# Mutating a nanobody against a coiled-coil protein

An aspartate sits at the very end of a helix, exposing its negative charge just where the chain turns into a loop. It belongs to our target, coiled-coil domain-containing protein 22 from Cellvibrionales, and the sequence used here may be only one domain of that protein.

Target sequence: MGKREAYIEKAQAKIDEQAAKIDGLKARLKGEVADKKIETHEQIDKLESKLKTAKGKLAEVADAAEDNWEKLAGKFDDLADDLGAAVKKFFR

The binder is a nanobody of 121 residues, with three variable loops (CDR1, CDR2 and CDR3) on a supporting framework.

Starting design: QVQLVESGGGLVQAGGSLRLSCAASGFTISNSALYWYRQAPGKEREWVAAISASDGSKRYADSVKGRFTISRDNAKNTVYLQMNSLKPEDTAVYYCNVFDLSDSFRIKNYWGQGTQVTVSA

Modelled complex:
């Protein structure tokens, strides 16, 4: 198993974890009292957009030259941290 | 079932040429990042060449630049490595490696079984 392959497996697991949390938020909104706010839907959409952006960066890591993928992995780490922080706000 | 099968390796004299093939089944290479690696006895696996999924750009390790050419044929679902001006230090097992990027939610990585290339002095 190569170094890049191992990184991508760990990064994919981080993404899967956040995706599951976002799915949980969506399910909680469906299960609450019928009074739903459009602002909450917009916030969920923003989380899904951040998730998509992080996934796109990970695809770039997989597609990168051997001497460049670690630099892109650093950019993915930043995006994953930003996503994690944004998701965490909904559990306070 | 996903499979990558390398072929075209063998014994060749220094200065000679070989063309390696890597046939893919179970997925389509058109939306994949494509790589060749090699591993000489007692050494770590090293990168040789790549084709980018996003723009089709080709990249090579310095040790093979100008001598090796990576290519693909999407209709045959096959990746190639044309190896010219072979040297004894090119002796290795050559591996095809693919990141399938067609599913935006899951990146999948596949390796072939490898094909032996031996370059005699």
């Amino acid at each position: 198993m190569g170094k890049r392959e191992a990184y991508i497996e760990k990064a994919q697991a981080k993404i899967d974890e956040q995706a599951a949390k976002i799915d949980g938020l969506k399910a909680r909104l469906k299960g609450e009292v019928a009074d739903k706010k459009i602002e909450t839907h917009e916030q969920i959409d923003k989380l899904e957009s951040k998730l998509k952006t992080a996934k796109g960066k990970l695809a770039e890591v997989a597609d990168a030259a051997e001497d460049n993928w670690e630099k892109l992995a650093g950019k993915f780490d930043d995006l994953a941290d930003d996503l994690g922080a944004a998701v965490k706000k909904f559990f306070r | 079932q996903v499979q990558l099968v390398e072929s075209g390796g063998g014994l060749v004299q220094a200065g000679g040429s070989l063309r390696l093939s890597c046939a893919a089944s179970g997925f389509t290479i058109s939306n994949s990042a494509l790589y060749w690696y090699r591993q000489a006895p007692g050494k770590e696996r090293e990168w040789v060449a790549a084709i980018s999924a996003s723009d089709g750009s080709k990249r090579y390790a310095d040790s093979v630049k100008g001598r090796f050419t990576i290519s693909r044929d999407n209709a045959k679902n096959t990746v190639y490595l044309q190896m010219n001006s072979l040297k004894p230090e090119d002796t290795a097992v050559y591996y095809c490696n693919v990141f399938d990027l067609s599913d935006s939610f899951r990146i999948k990585n596949y390796w072939g079984q490898g094909t032996q290339v031996t370059v005699s002095a």

Residues are numbered sequentially along each chain, not by an antibody scheme, which makes that aspartate Asp63. Nothing here is measured: every structure and every effect on binding is a prediction.

Each round mutates the best design so far and compares the result with it. The starting design cannot be placed reliably on the target, so we begin with no known contacts.

## Round 1: Ile107 to Leu and Asn109 to Leu

Both binder residues lie in CDR3. One mutation moves a side-chain branch, and the other replaces a polar amide with hydrocarbon. With these changes, predicted affinity falls. The variant has no dependable placement either, and we cannot tell which mutation is responsible.

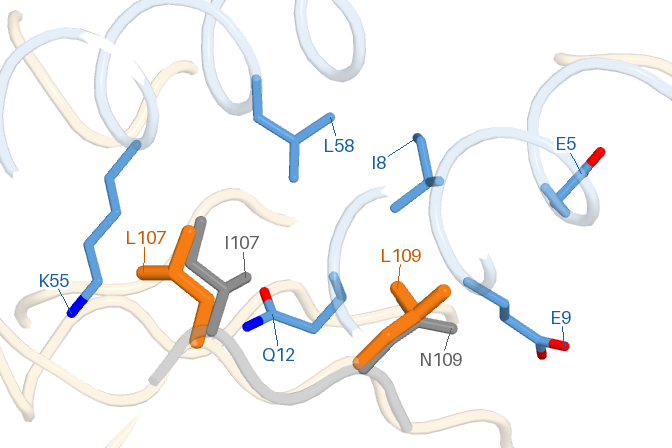
Ile107 to Leu and Asn109 to Leu near target Glu5, Ile8, Gln12 and Leu58, with the old binder overlaid on the new pose, old side chains gray, new ones orange and target residues blue. In every panel, a dashed line is a polar contact in that particular model; some don't hold up in repeat predictions, and the text doesn't count them.

## Round 2: Ile107 to Arg

The same hydrophobic isoleucine, with no known partner, now becomes long and positively charged. This variant is a weaker predicted binder than the starting design. Its position on the target is uncertain, so contacts offer no explanation.

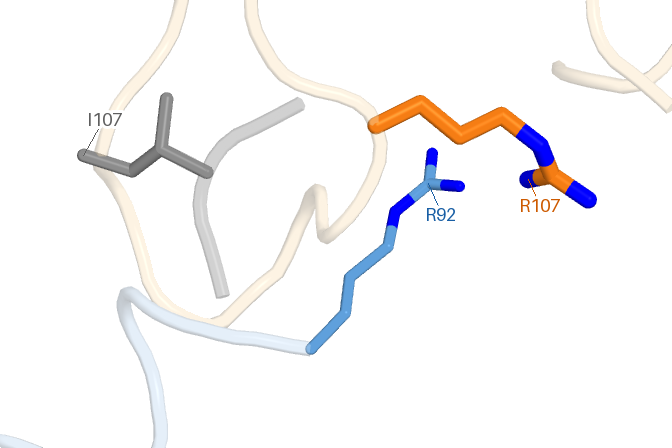
Ile107 to Arg near target Arg92, with the old binder overlaid on the new pose.

## Round 3: Arg59 to Met and Phe105 to Trp

The binder gives up a charge in CDR2 and enlarges an aromatic ring in CDR3, neither with established contacts. After these mutations, it shows a predicted loss in affinity. No trustworthy interface appears, and the two effects cannot be separated.

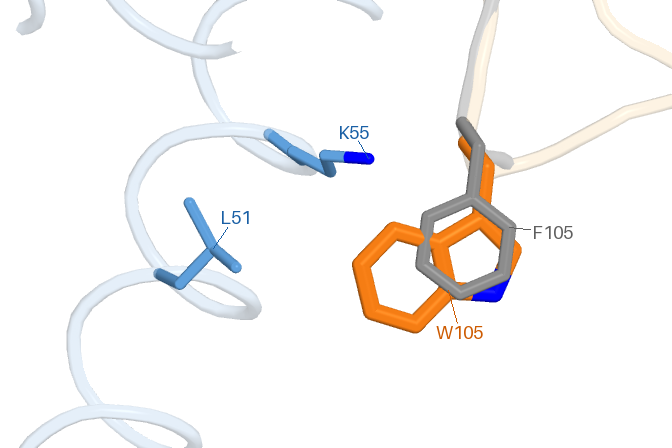
Phe105 to Trp, with target Leu51 and Lys55.

## Round 4: Ala33 to Gln and Leu101 to Trp

Both side chains grow, a polar one in CDR1 and an aromatic one in CDR3, at positions whose partners are unknown. The computed outcome for engagement of the target is a loss. Even with the added bulk, the binder finds no definite site.

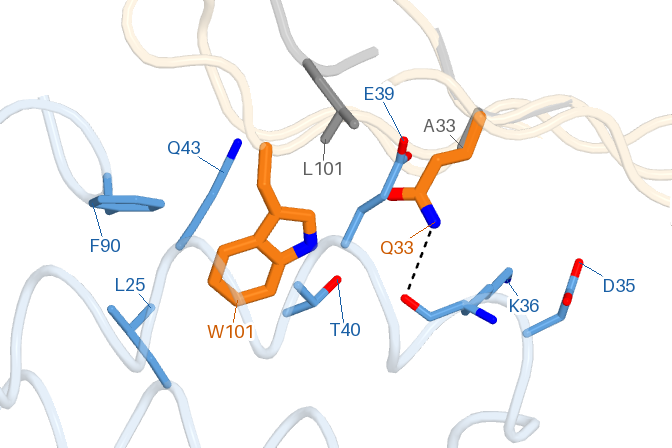
Ala33 to Gln and Leu101 to Trp near target Lys36, Glu39, Gln43 and Phe90, with the old binder overlaid on the new pose.

## Round 5: Leu101 to Met

Here the binder's Leu101, still without assigned contacts, becomes an unbranched, more flexible hydrophobic residue. Judged against the best design so far, the mutation confers diminished predicted binding. The model is too uncertain to say why.

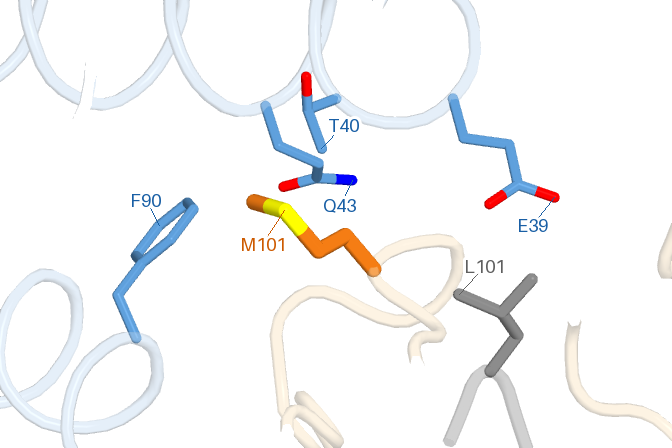
Leu101 to Met near target Glu39, Thr40, Gln43 and Phe90, with the old binder overlaid on the new pose.

## Round 6: Phe105 to Gly

This mutation removes a CDR3 ring of unknown role and frees the backbone. The predicted verdict is a loss. Glycine may cost hydrophobic surface or loop order, but no reliable complex is available to check either idea.

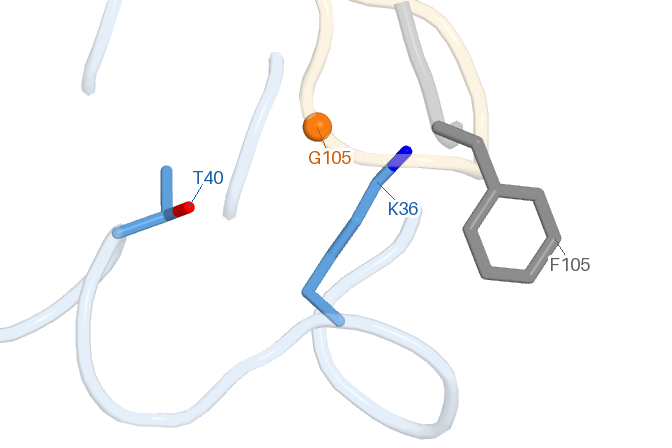
Phe105 to Gly near target Lys36 and Thr40, with the old binder overlaid on the new pose.

## Round 7: Ala53 to Lys

In CDR2, a methyl group with no known neighbor gives way to a long, positive side chain. The binder's modelled affinity drops. Its placement remains unresolved, so we cannot tie the result to any target charge.

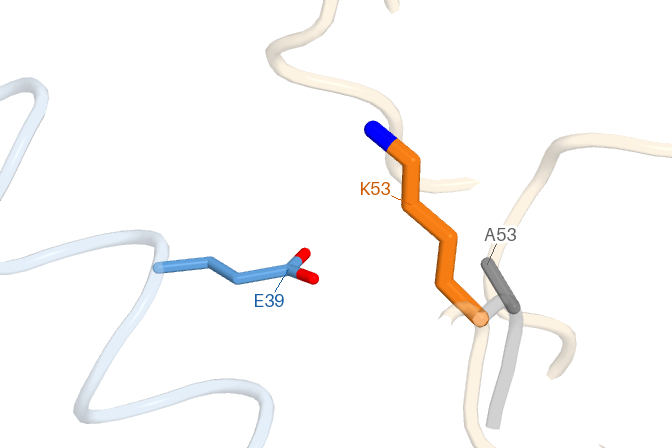
Ala53 to Lys near target Glu39, with the old binder overlaid on the new pose.

## Round 8: Arg106 to His

The binder's Arg106, in CDR3 and without an identified partner, becomes shorter and mostly neutral. The histidine variant is expected to bind more weakly than the best design so far. Again there is no credible interface to inspect.

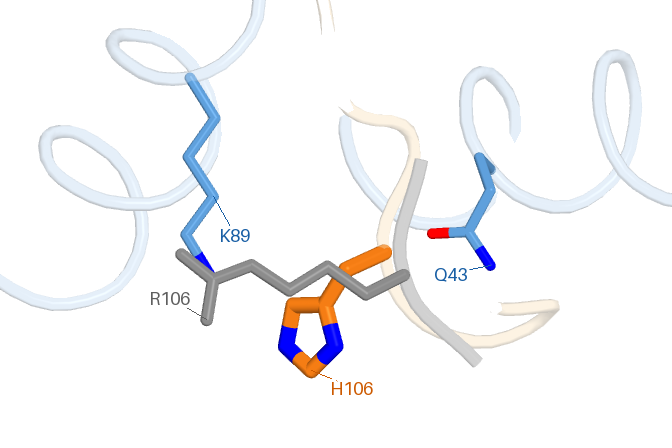
Arg106 to His near target Gln43 and Lys89, with the old binder overlaid on the new pose.

## Round 9: Arg106 to Asp

Now the same arginine has its charge reversed. After this mutation, the binder shows lower predicted affinity and still lacks a settled position. Both replacements give up the positive charge, which suggests that it is useful, though neither model shows how.

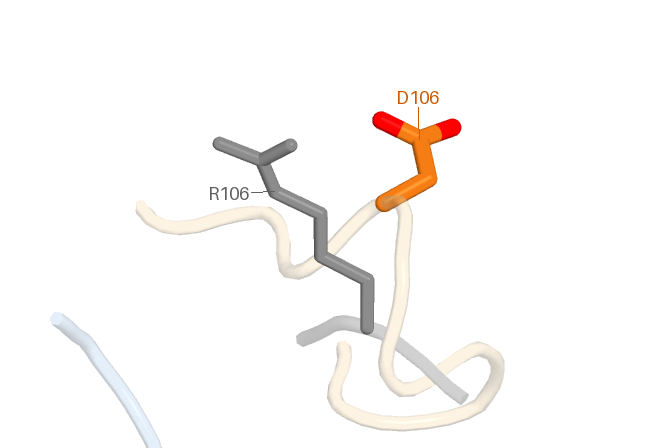
Arg106 to Asp, with the old binder overlaid on the new pose and no target residue close enough to draw.

## Round 10: Phe99 to Ser

Near the start of CDR3, a large ring with no established contacts becomes a small polar group. The outcome for predicted engagement is a loss. Less hydrophobic surface is a plausible cause, but the docking is too doubtful to confirm it.

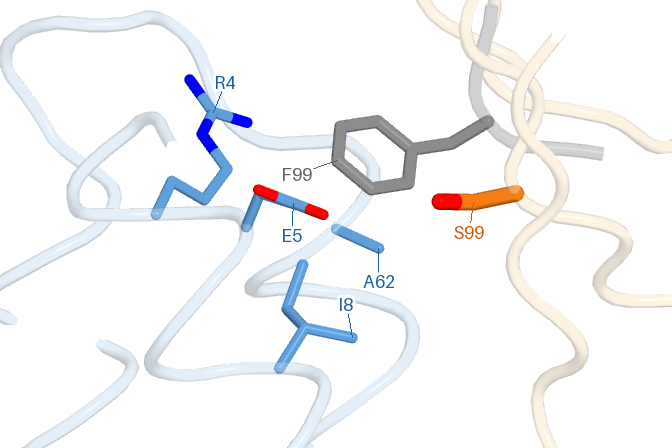
Phe99 to Ser, with target Arg4, Glu5, Ile8 and Ala62.

## Round 11: Leu101 to Tyr and Asn109 to Ser

Two CDR3 residues without known partners acquire hydroxyl groups, one growing and the other shrinking. Together, the mutations confer weaker computed binding. No firm placement emerges, and neither can be blamed alone.

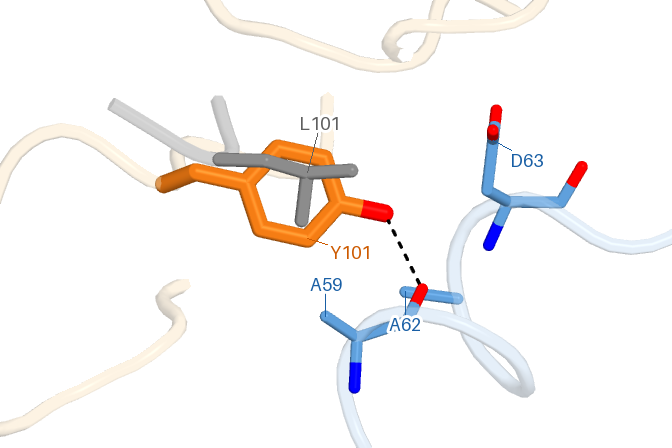
Leu101 to Tyr, with target Ala59, Ala62 and Asp63.

## Round 12: Tyr35 to His and Ile107 to Val

Both side chains get smaller, one in CDR1 and one in CDR3, and neither has defined contacts beforehand. The predicted verdict is a gain, and this becomes the best design so far.

The binder now has a credible position on the target. Its His35 forms a hydrogen bond with the backbone of target Ala62. Its Val107 rests against target Ile8, Leu58 and Ala59, while the valine's backbone bonds to target Gln12. Smaller side chains may let the surfaces approach more closely. That would fit the earlier results with leucine and arginine at 107, but neither of the present mutations is tested alone.

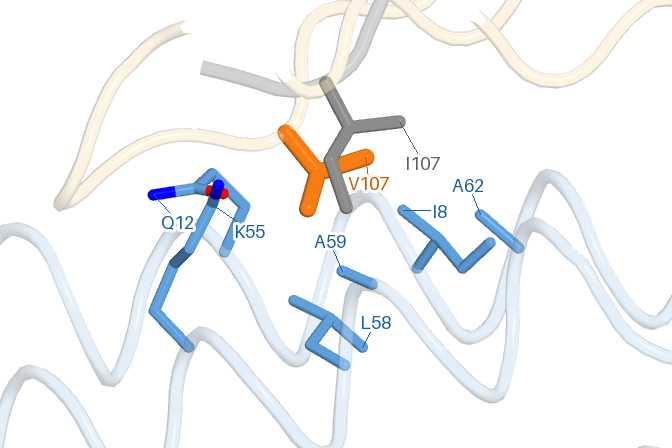
Ile107 to Val, with target Ile8, Gln12, Leu58 and Ala59.

## Round 13: Phe99 to Trp

The binder's Phe99 now lies against target Ile8 and Ala62. With tryptophan in its place, predicted affinity holds about steady, and phenylalanine stays. The larger ring keeps both contacts and also reaches target Glu5. There appears to be room for it, but an extra contact need not mean extra affinity.

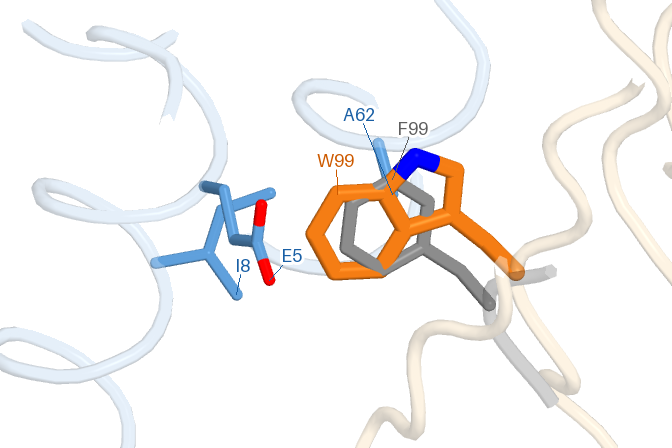
Phe99 to Trp, with target Glu5, Ile8 and Ala62.

## Round 14: Ala53 to Tyr

The binder's Ala53 hydrogen-bonds through its backbone to target Asp63. The tyrosine variant is a stronger predicted binder, and the mutation is carried forward.

The backbone bond persists and the ring gains no evident partner, so direct contacts do not explain the gain. Tyrosine may help shape the binder's loops. Length alone seems insufficient, given the loss with lysine, although that was tried on the starting design.

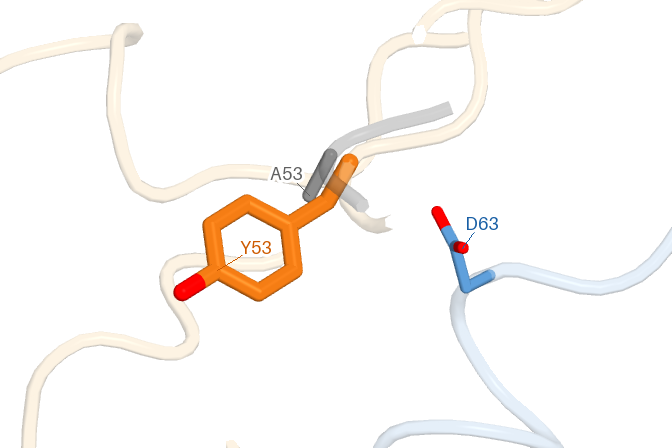
Ala53 to Tyr, with target Asp63.

## Round 15: Ser52 to Thr

Next door in CDR2, Ser52 makes a hydrogen bond to target Asp63. After the change to threonine, the binder shows a loss in modelled affinity, so serine stays. Threonine still touches Asp63, but the hydrogen bond is gone. Its extra methyl group probably turns the hydroxyl away from the carboxylate, showing how much geometry matters even in a conservative mutation.

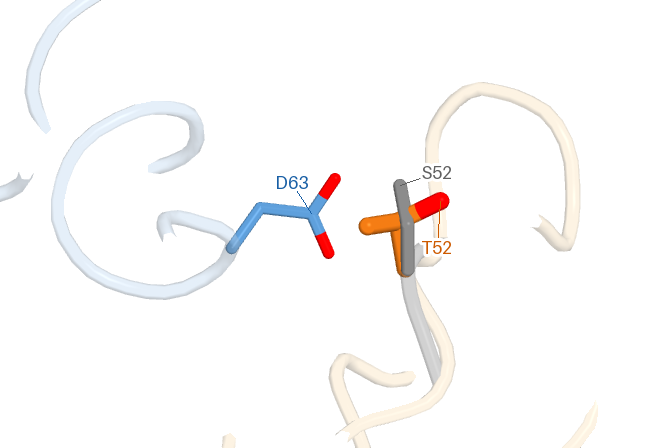
Ser52 to Thr, with target Asp63.

## Round 16: Ala33 to Gly and Phe99 to Tyr

In the best design so far, Ala33 sits against target Asp63, and Phe99 touches target Arg4, Glu5, Ile8 and Ala62. The computed outcome of mutating both is a loss, and the pair is set aside.

Gly33 only grazes Asp63, while Tyr99 keeps just Ile8 and Ala62. Elsewhere, the binder's Trp47 gains contact with target Ala65, and its Phe105 loses contact with target Lys52. This round alone cannot apportion the loss.

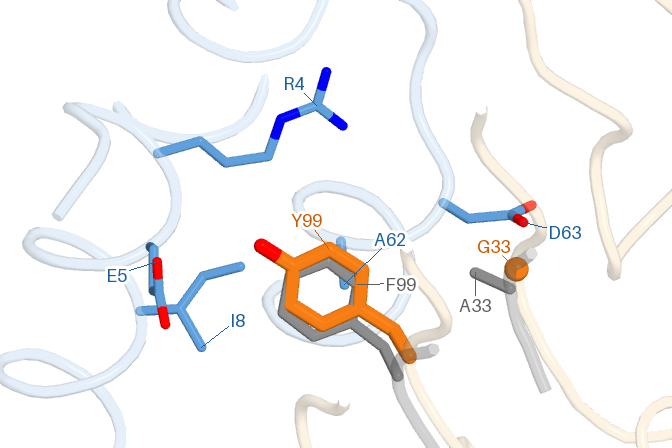
Ala33 to Gly and Phe99 to Tyr, with target Arg4, Glu5, Ile8, Ala62 and Asp63.

## Round 17: Phe99 to Tyr

This time only Phe99 changes, starting from the same contacts with target Arg4, Glu5, Ile8 and Ala62. Judged against the best design so far, tyrosine confers improved predicted binding, and it is kept.

Tyr99 again touches Ile8 and Ala62, and framework Trp47 again meets target Ala65. The hydroxyl has no identified partner, so a small change in how the binder sits may be the reason. We can now attribute the previous loss to Gly33, probably because the alanine's methyl group supports the fit around Asp63.

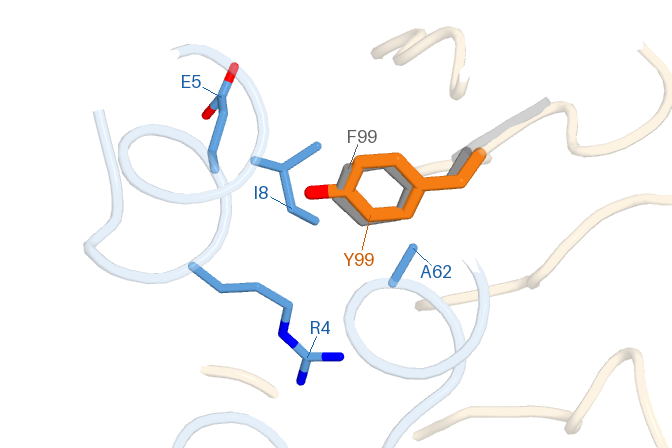
Phe99 to Tyr, with target Arg4, Glu5, Ile8 and Ala62.

## Round 18: Tyr53 to Ala

This mutation restores the original residue at binder position 53, where tyrosine bonds to target Asp63 through its backbone. The predicted verdict is a large loss, so tyrosine stays.

Alanine keeps that bond, and the contact changes appear in CDR3. The binder's Leu101 loses its backbone hydrogen bond to target Lys55, and Phe105 parts from target Leu51 and Lys52, although Asn109 gains contact with target Glu5. Tyr53 therefore seems to act indirectly, perhaps by holding CDR3 in position.

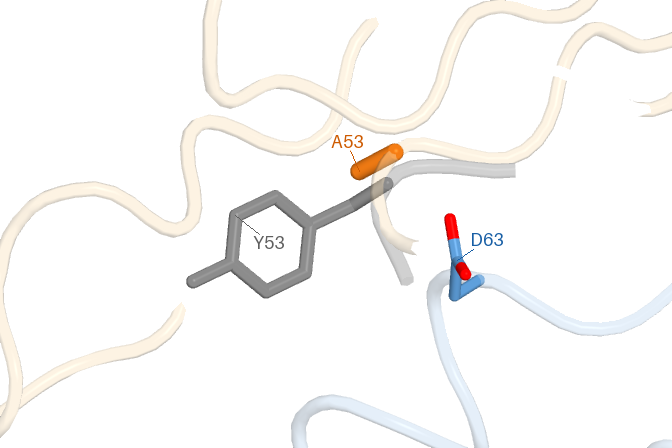
Tyr53 to Ala, with target Asp63.

## Round 19: Ile51 to His and Ser104 to Gln

Both binder residues are at the margin: Ile51 in CDR2 just brushes target Asp63, and Ser104 in CDR3 hardly reaches target Lys52 and Lys55. With the two mutations, predicted affinity rises, and both are kept.

His51 remains peripheral, while Gln104 settles against Lys52. Glutamine's longer reach is a plausible reason for the gain, but the mutations are not tested separately.

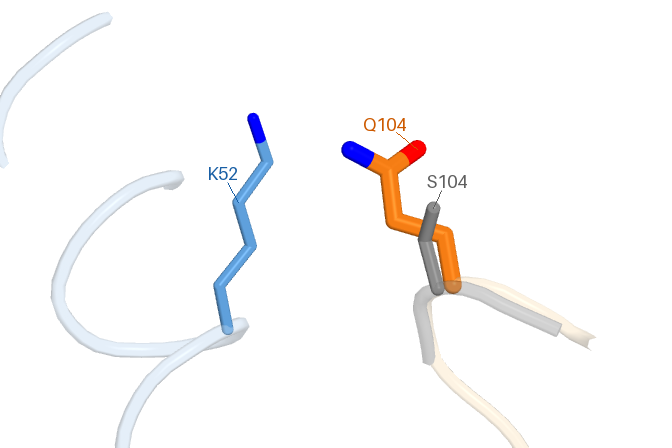
Ser104 to Gln, with target Lys52.

## The resulting design

The best design overall comes from round 19. It carries Tyr35 to His, Ile51 to His, Ala53 to Tyr, Phe99 to Tyr, Ser104 to Gln and Ile107 to Val. It is predicted to bind far better than the starting design, and its interface is modelled with confidence.

Final design: QVQLVESGGGLVQAGGSLRLSCAASGFTISNSALHWYRQAPGKEREWVAAHSYSDGSKRYADSVKGRFTISRDNAKNTVYLQMNSLKPEDTAVYYCNVYDLSDQFRVKNYWGQGTQVTVSA

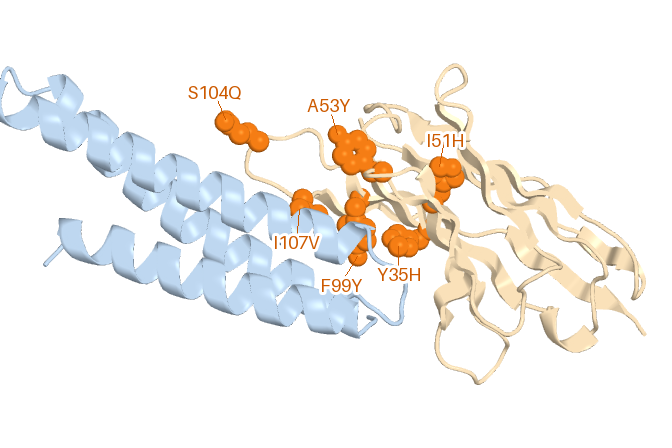
The whole final complex, with the target pale blue, the binder pale orange and the side chains that differ from the start as orange spheres.

## What this target wants from a binder

Around target Asp63, the predictions favor small, precisely placed groups. The binder's Ser52 and Ser54 and the backbones of 53 and 54 supply hydrogen bonds, with Ala33 fitting alongside. His35 bonds to the neighboring backbone of target Ala62, while Trp47 and Arg59 cover the target loop at Ala65. Tyrosine is strongly favored over alanine at binder position 53, apparently for its effect on CDR3.

On the hydrophobic patch formed by target Ile8, Leu58, Ala59 and Ala62, the favored design places a compact valine at 107, a leucine at 101 and an aromatic ring at 99, where tyrosine does best. The binder's Phe105 extends the contact to target Leu51 and Lys52, and Gln104 also meets Lys52.

Polar contacts complete the modelled interface. The binder's backbone bonds to target Lys55 at positions 101 and 103, and to target Gln12 at 105 and 107. Arg106 forms a salt bridge with target Asp16, in keeping with the predicted losses when it is replaced. Asn109 and Trp111 hydrogen-bond to target Glu5.

The predictions argue against threonine at 52, glycine at 33 and alanine at 53. Less firmly, because those variants have no reliable placement, they also disfavor removing the rings at 99 and 105, methionine at 101, a positive charge at 53 or 107, and giving up the positive charge at 106.